How does an antibody grip a surface crowded with arginines? Each offers a positive charge at the end of a long, flexible side chain, and on this target, a YlxR domain-containing protein from Actinomycetes, they lie among small residues and exposed backbone. Every effect on binding described here is a prediction drawn from computed structures, not a measurement.

The target sequence is: MGHDAERTGPERTCVGCRKAAPRAQLLRLVREETLPGAAPRIRYDPSRSAPGRGAWIHADAQCLDLAITRGGLARSFRGAVDTGLLVGDLEELAPTTSWKR

The starting antibody Fv is: VH: QVQLVQSGAEVKKPGASVKVSCKGSGYTFKNYWMHWVRQAPGQRLEWIGEINPVDRDTKYNQKFKGRVTLTVDISASTAYMELSSLRSEDTAVYYCARESVDGEFDIWGQGTLVTVSS VL: DVVMTQSPLSLPVTPGEPASISCRSSQSLVYEKGVNLLNWYLQKPGQSPQLLIYGASNRFSGVPDRFSGSGSGTDFTLKISRVEAEDVGVYYCMQTLYSPLTFGQGTKVEIK

In silico complex, binder last:
Amino acid sequence: MGHDAERTGPERTCVGCRKAAPRAQLLRLVREETLPGAAPRIRYDPSRSAPGRGAWIHADAQCLDLAITRGGLARSFRGAVDTGLLVGDLEELAPTTSWKR
Amino acid sequence: QVQLVQSGAEVKKPGASVKVSCKGSGYTFKNYWMHWVRQAPGQRLEWIGEINPVDRDTKYNQKFKGRVTLTVDISASTAYMELSSLRSEDTAVYYCARESVDGEFDIWGQGTLVTVSS
Amino acid sequence: DVVMTQSPLSLPVTPGEPASISCRSSQSLVYEKGVNLLNWYLQKPGQSPQLLIYGASNRFSGVPDRFSGSGSGTDFTLKISRVEAEDVGVYYCMQTLYSPLTFGQGTKVEIK
């Protein structure tokens, strides 16, 4: 199993726990455009390359809870957010063992 | 004993620059965003900007954009704020503050008085 | 910029009596359902600010339970149920939802 991302890759700050980690170990979140006046939806980006500003988070339920309840997404997405679809995205697309720890 | 210790007071003439340092100890420096806030005599607190030590991403209050530069030296666990083209209105106490999880400033430096006078 | 407006700006209190400070924002501070990004700080004379309340209503670690925060959207209140001598200083509300981060004018609480 390769560890190149842990040793040499760029780091990003997790929007949940606020700790730095290699980008390759983090999940990318992006803003989905919504109707004018509605908070933008935050979605999981499995490609890691969707256009627009992104945020990075550990594949960890505690980090997700912190990001939703403690305002971490506001730094990346500059304002109110709608996270109503995000948990479903992650449950569908993240490996069960990796996502659960 | 998490703390932020700032450099000492400065007296400057209009047009000069000042660079204030903020050394963190007792915690992992790169894991926390650093903010800078000032307070002119008798005035409200005013946010200057922020820097993420990991990727050096910065955001500035547009009031200061063009005159302020935020930097970090992770190996020294130190953040810096440089303010150029000083005016008498820039006389203030300058604070660094560490951001916790939700954007709370949970630890503040002791403040650095910068006096700009002819 | 989001304008934060505090009232009163000066609040003389008798020890043991309650105090109440209002903070109004020019824009809603709702980040997510039930989550408002509004903090309260106390700056005691000669000291740097210290955090009291985060997320409108959550006491920071070590803050006495005589301090409480409430409100949502654009209207927020800090209450001190029984003012003590150590509570003197200037109280600031601050919003962290929008850039630039902005503070209220401050409310100076002093013992009369």
């Amino acid at each position: 199993m390769g560890h190149d991302a842990e040793r040499t890759g760029p780091e990003r700050t997790c929007v949940g726990c606020r700790k730095a980690a290699p980008r390759a170990q983090l999940l990318r979140l992006v803003r989905e455009e919504t109707l004018p006046g509605a908070a933008p939806r935050i979605r999981y980006d499995p490609s890691r390359s969707a256009p627009g500003r992104g945020a990075w988070i550990h594949a960890d339920a505690q980090c997700l809870d912190l990001a939703i309840t403690r305002g971490g997404l506001a730094r990346s997405f500059r304002g109110a957010v709608d996270t109503g679809l995000l948990v479903g995205d992650l449950e569908e697309l993240a490996p069960t063992t990796s996502w659960k720890r | 004993q998490v703390q932020l210790v700032q450099s000492g007071a400065e007296v400057k003439k209009p047009g000069a620059s000042v660079k204030v340092s903020c050394k963190g100890s007792g915690y992992t420096f790169k894991n926390y965003w650093m903010h800078w806030v000032r307070q002119a005599p008798g005035q409200r607190l005013e946010w200057i900007g922020e820097i993420n030590p990991v990727d050096r991403d910065t955001k500035y209050n547009q009031k200061f954009k063009g005159r302020v530069t935020l930097t970090v030296d992770i190996s020294a666990s130190t953040a810096y704020m440089e303010l150029s083209s000083l005016r008498s209105e820039d006389t203030a106490v300058y604070y660094c503050a560490r951001e916790s999880v939700d954007g709370e400033f949970d630890i503040w430096g002791q403040g650095t008085l910068v006096t700009v006078s002819s | 910029d989001v304008v934060m407006t505090q009232s009163p700006l000066s609040l003389p209190v008798t020890p043991g009596e309650p105090a109440s400070i209002s903070c109004r924002s020019s824009q809603s501070l709702v980040y997510e359902k039930g989550v408002n990004l509004l903090n309260w700080y106390l700056q005691k004379p000669g000291q740097s600010p210290q955090l009291l309340i985060y997320g409108a209503s959550n006491r920071f670690s070590g803050v006495p339970d005589r301090f409480s925060g409430s409100g949502s959207g654009t209207d927020f209140t800090l209450k001190i149920s029984r003012v003590e001598a150590e509570d003197v200083g200037v109280y600031y509300c601050m919003q962290t939802l929008y850039s630039p981060l902005t503070f209220g004018q401050g409310t100076k609480v002093e013992i009369k």

Residues are numbered sequentially along each chain. Antibody residues are marked heavy or light, and all others belong to the target.

## Step 1: heavy V101→I

Heavy V101, in CDR-H3, rests against R18 and R70. Does isoleucine, one carbon larger, make binding tighter or looser?

Tighter, by prediction, and this variant becomes the current lead. The isoleucine touches R70 but, in this model, no longer R18. A larger nonpolar side chain may bury more surface, though the contacts do not explain the gain.

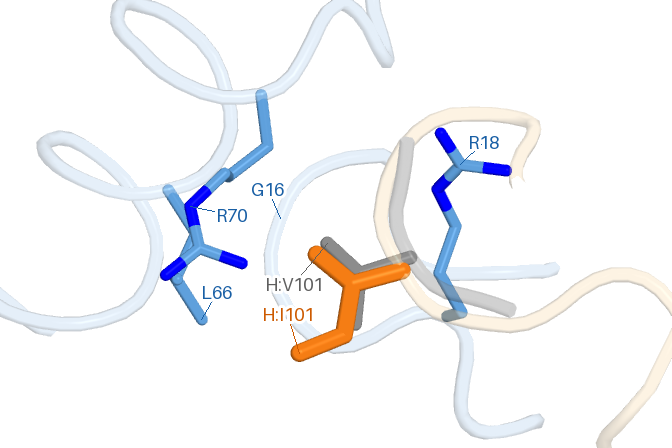
Heavy V101→I, with the old side chain gray, the new one orange, and target G16, R18, L66 and R70 blue. Dashes in these pictures mark polar contacts in a single prediction; the text goes by what most predictions agree on, which may be fewer bonds.

## Step 2: heavy N52→I

In CDR-H2, heavy N52 hydrogen-bonds to T13. Is isoleucine, whose side chain cannot do so, a gain or a loss?

A predicted gain, and the replacement is kept. Isoleucine only grazes T13, but its neighbors adjust: heavy W33 meets R18, heavy D55 meets R12, and heavy E50 moves its salt bridge from R75 to R78. Farther off, light Y31 lets go of L73. The benefit may come from the rearrangement more than from isoleucine's own contact.

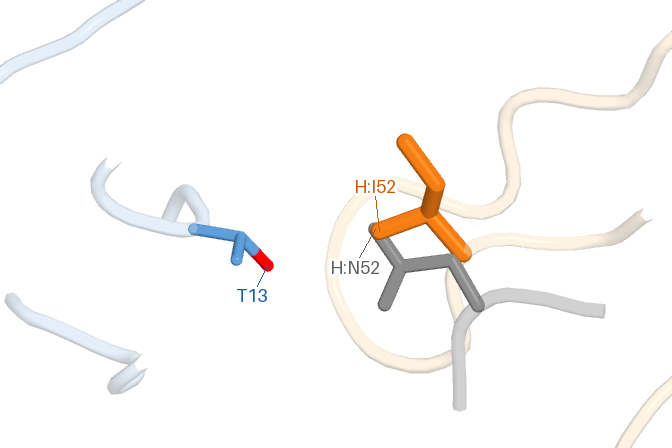
Heavy N52→I beside target T13.

## Step 3: light Y98→W

Light Y98, in CDR-L3, lies against the target loop at G79. Is binding diminished with tryptophan there?

Yes, predicted binding is diminished, so tyrosine stays. Tryptophan covers G79 and A80, but heavy E50 and heavy E99 lose their salt bridges to R78. The extra packing probably cannot repay the disturbance to that arginine.

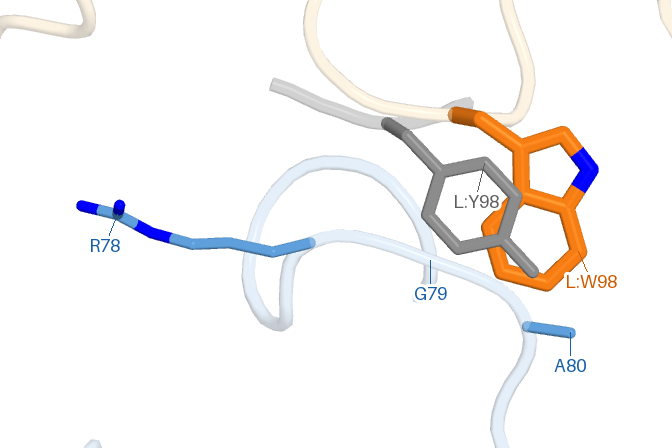
Light Y98→W with target R78, G79 and A80.

## Step 4: light L37→F

Light L37, in CDR-L1, scarcely reaches R75. Would you call phenylalanine here beneficial, detrimental or neutral?

Beneficial in the model, and it joins the current lead. The ring settles against G71, A74 and R75, while light K33 gains contact with I68 and T69. Glycine and alanine leave room for a flat ring to approach, and that fit seems to outweigh the loss of the salt bridge from heavy E99 to R75.

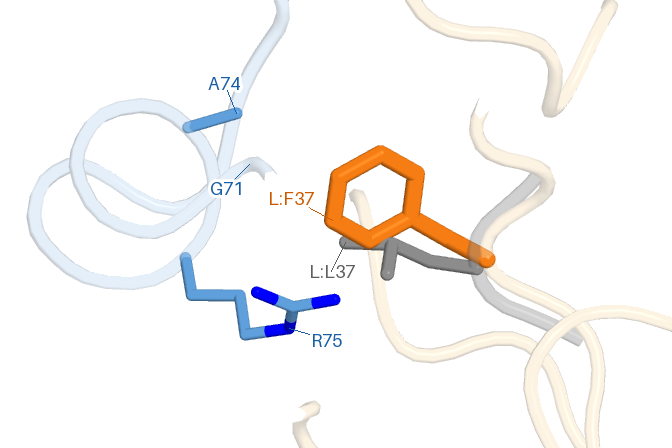
Light L37→F with target G71, A74 and R75.

## Step 5: light Y31→V

In the same loop, light Y31 leans on G71, A74 and V81. Does the much smaller valine tighten or loosen the hold?

Neither: the variant is predicted to bind about as well, and the current lead stands. Valine touches A74 and A80, while light E32 gains contact with D82 and a hydrogen bond to the T83 backbone. These may offset the missing ring, or the ring may simply contribute little.

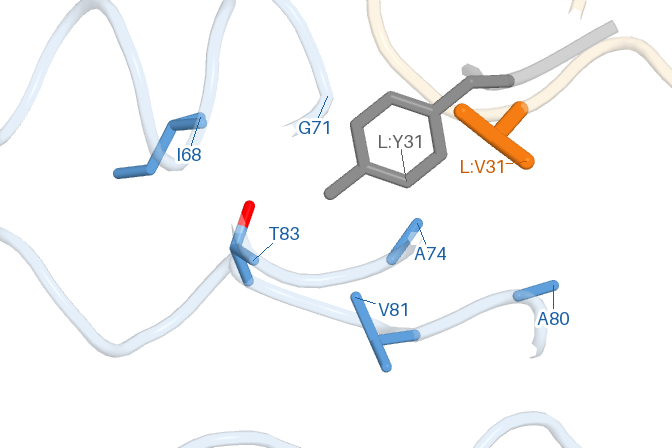
Light Y31→V among target I68, G71, A74, A80, V81 and T83.

## Step 6: heavy D57→Y

Heavy D57, in CDR-H2, forms a salt bridge with R53. Does binding gain or lose when uncharged tyrosine takes its place?

The prediction is a wash, and aspartate remains. Tyrosine lies against R53, while heavy K59 loses both its uneasy closeness to that positive charge and its hydrogen bond to the S76 backbone. Aromatic rings pair well with arginine, so one useful contact may be standing in for another.

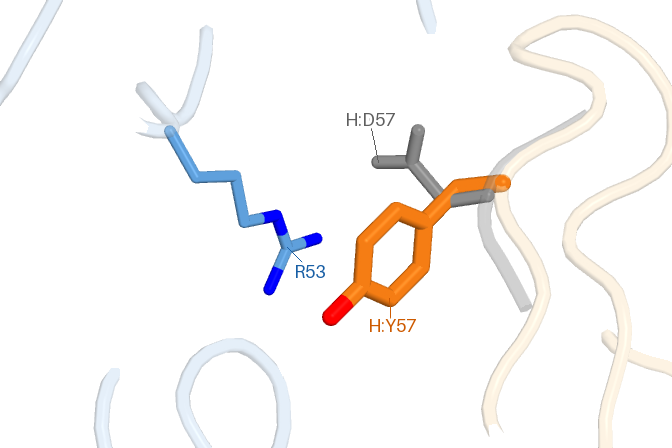
Heavy D57→Y beside target R53.

## Step 7: heavy W33→Y

Heavy W33, in CDR-H1, spans R18, R75 and S76. Does binding weaken with the smaller ring of tyrosine?

No, modeled binding is about the same, and the replacement is not adopted. Tyrosine retains only R18, and the heavy E99 backbone gains a hydrogen bond to that arginine. Covering R18 may be the main job here, one that either ring can do.

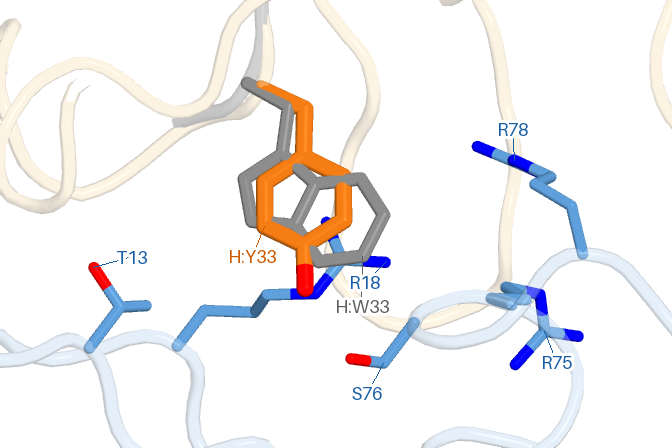
Heavy W33→Y with target T13, R18, R75, S76 and R78.

## Step 8: heavy E99→D

Heavy E99, in CDR-H3, makes salt bridges to R18 and R78. Is aspartate, the same charge on a shorter arm, helpful, harmful or neutral?

Harmful to predicted binding, so glutamate stays. Aspartate keeps those partners and adds R75, which also pairs with heavy E104. However, heavy S100 loses its backbone hydrogen bond to R18, heavy I101 leaves L66, and heavy D102 loses its salt bridge to R70. The shorter reach plausibly pulls the rest of the loop out of position.

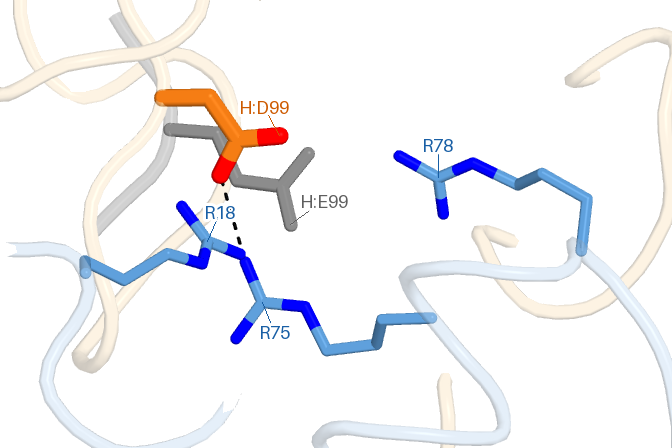
Heavy E99→D among target R18, R75 and R78.

## Step 9: heavy D55→W

Heavy D55, in CDR-H2, touches R12 and hydrogen-bonds to the backbone and side chain of T13. Will a tryptophan variant bind more tightly or more loosely?

Far more loosely, the model predicts, and it is set aside. Tryptophan still touches R12, but the hydrogen bonds vanish, heavy I52 parts from T13, and heavy V54 parts from A20. This target strand likely needs a hydrogen-bond acceptor, which the bulky indole cannot supply.

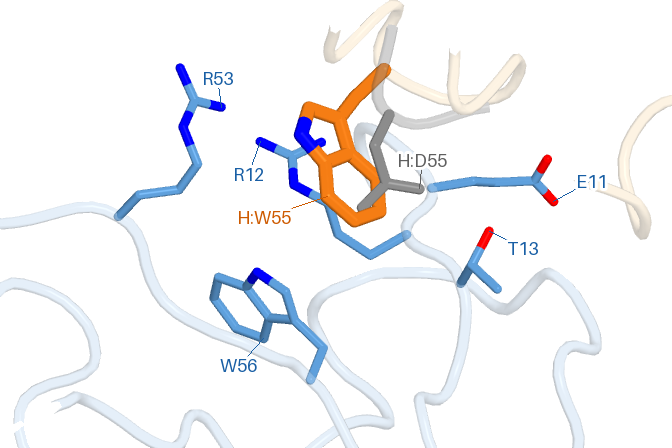
Heavy D55→W with target E11, R12, T13, R53 and W56.

## Step 10: light Y31→L

Light Y31 still meets G71, A74 and V81. Is leucine, longer than valine but also without a ring, a gain or a loss?

Seemingly neither: computed binding is about level, and tyrosine is retained. Leucine touches A80 instead. Together with the valine result, this suggests that the position tolerates nonpolar side chains of quite different shapes.

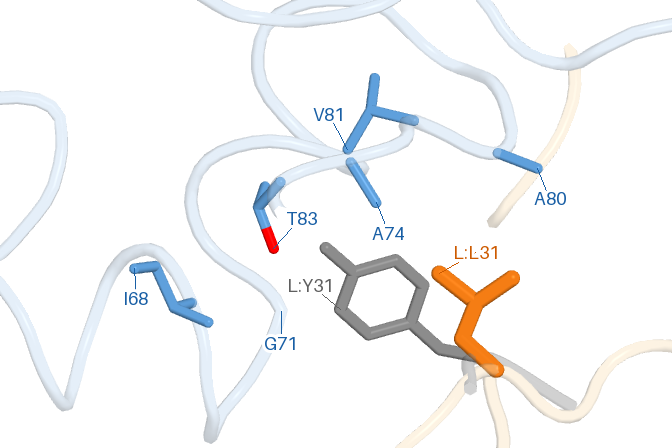
Light Y31→L among target I68, G71, A74, A80, V81 and T83.

## Step 11: light T96→W

Light T96, in CDR-L3, hydrogen-bonds to R78 through its own backbone. Does binding suffer if the residue becomes tryptophan?

Yes, predicted binding falls sharply, and threonine stays. The backbone bond survives, the ring meets R75, and heavy E99 gains a salt bridge to R75. Yet heavy D102 loses its backbone bond to that arginine, and light K33 leaves I68. These shifts hardly explain so large a drop, although crowding near the junction of the heavy and light chains is one possibility.

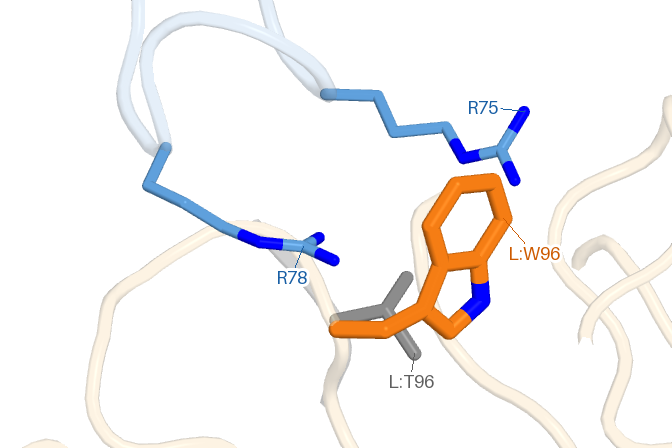
Light T96→W with target R75 and R78.

## Step 12: heavy N31→D

Heavy N31, in CDR-H1, sits against K19 and hydrogen-bonds to the A20 backbone. Which word fits a change to negatively charged aspartate: beneficial, detrimental or neutral?

Neutral, as computed, so the current lead is unchanged. Aspartate preserves those contacts and adds a salt bridge to K19. The attraction may do little more than repay the cost of stripping water from the charges.

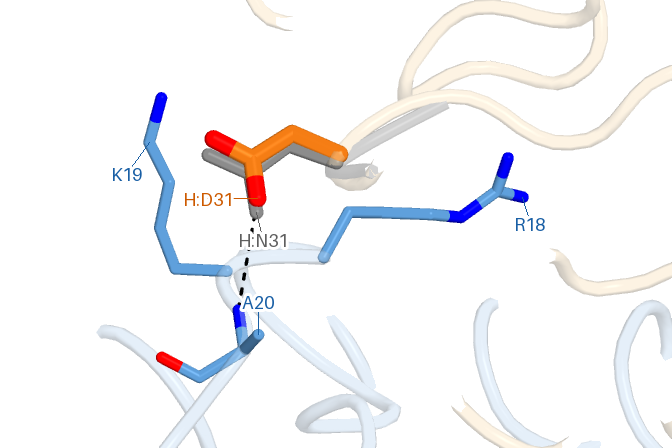
Heavy N31→D with target R18, K19 and A20.

## Step 13: heavy D55→E

Heavy D55 rests on R12 and holds T13 by hydrogen bonds. Does lengthening it to glutamate give a tighter or a looser complex?

Neither is predicted, and aspartate keeps its place. Glutamate lies along R12 and T13 and preserves the hydrogen bonds. Heavy I52 and heavy V54 lose the same contacts as with tryptophan, which suggests that tryptophan's large penalty comes from its missing hydrogen bonds, lost charge or bulk.

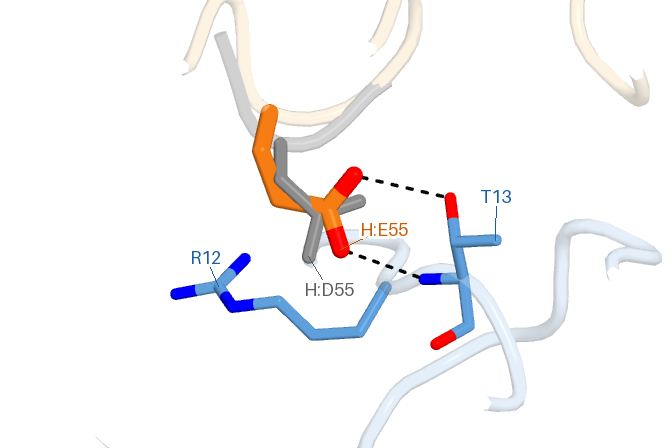
Heavy D55→E beside target R12 and T13.

## Step 14: heavy H35→R

Heavy H35, in CDR-H1, only brushes R78. Would you expect a gain or a loss from the longer arginine?

A large predicted loss, so histidine remains. The new positive charge sits close to R75. Heavy E50 abandons R78 for R75, which heavy E99 also engages, and heavy W33 loses S76. Repulsion and a disrupted salt-bridge network are the likely causes.

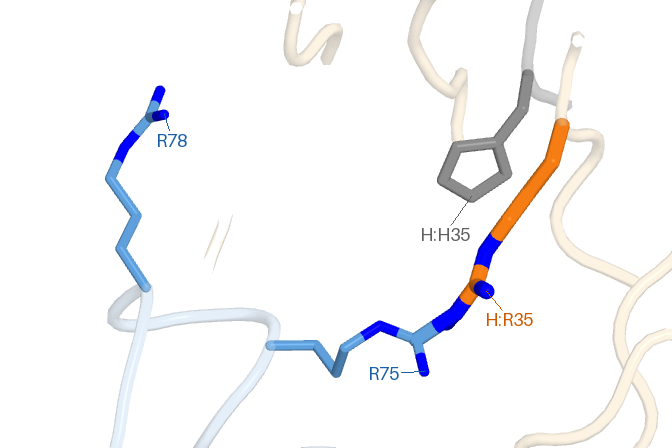
Heavy H35→R with target R75 and R78.

## Step 15: heavy K59→N

Heavy K59, in CDR-H2, touches R78 and hydrogen-bonds to the S76 backbone, but lies near the like charge of R53. Is binding reduced with short, neutral asparagine?

No, it is expected to hold about steady, and lysine stays. Asparagine makes only glancing contact with R78. Relief from repulsion may roughly cancel the lost hydrogen bond and packing.

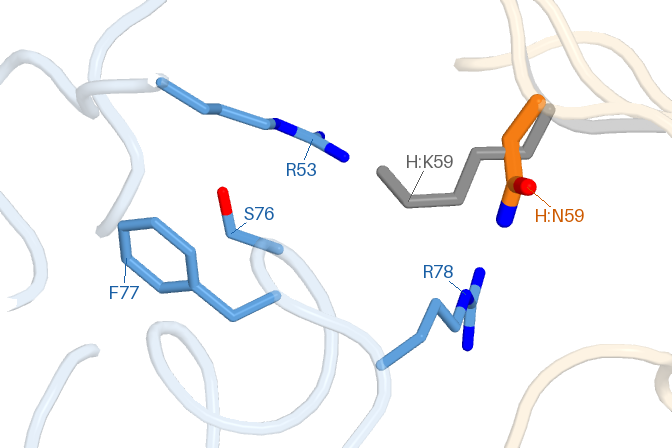
Heavy K59→N with target R53, S76, F77 and R78.

## What this target wants

The best design of the series combines heavy V101→I, heavy N52→I and light L37→F. It is predicted to bind far better than the start, and its interface is modeled with confidence.

Its sequence is: VH: QVQLVQSGAEVKKPGASVKVSCKGSGYTFKNYWMHWVRQAPGQRLEWIGEIIPVDRDTKYNQKFKGRVTLTVDISASTAYMELSSLRSEDTAVYYCARESIDGEFDIWGQGTLVTVSS VL: DVVMTQSPLSLPVTPGEPASISCRSSQSLVYEKGVNFLNWYLQKPGQSPQLLIYGASNRFSGVPDRFSGSGSGTDFTLKISRVEAEDVGVYYCMQTLYSPLTFGQGTKVEIK

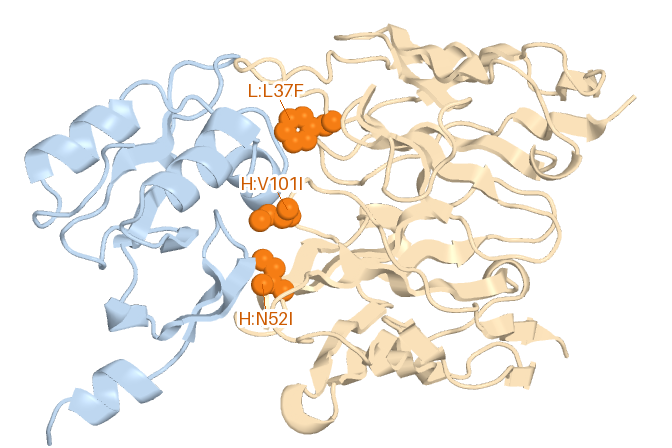
The whole final complex, with the target pale blue, the antibody pale orange, and side chains that differ from the start as orange spheres.

The predictions favor acidic side chains of the proper reach facing the arginines: heavy E99 toward R18 and R78, heavy E50 toward R78, and heavy D102 toward R70. Of these, only heavy E99 is varied, and it fares better than aspartate. Heavy position 55 favors an acid that hydrogen-bonds to T13, and either length serves.

Around these polar contacts, the models prefer nonpolar packing, with isoleucine at heavy 52 and heavy 101, and phenylalanine at light 37 over G71, A74 and R75. Light 31 and heavy 31, 33, 57 and 59 accept the alternatives tried without a clear benefit.

The predictions argue against arginine at heavy 35, close to R75, and against tryptophan at heavy 55, light 96 or light 98. On this surface, an added contact is best weighed against the salt bridges and hydrogen bonds it may displace.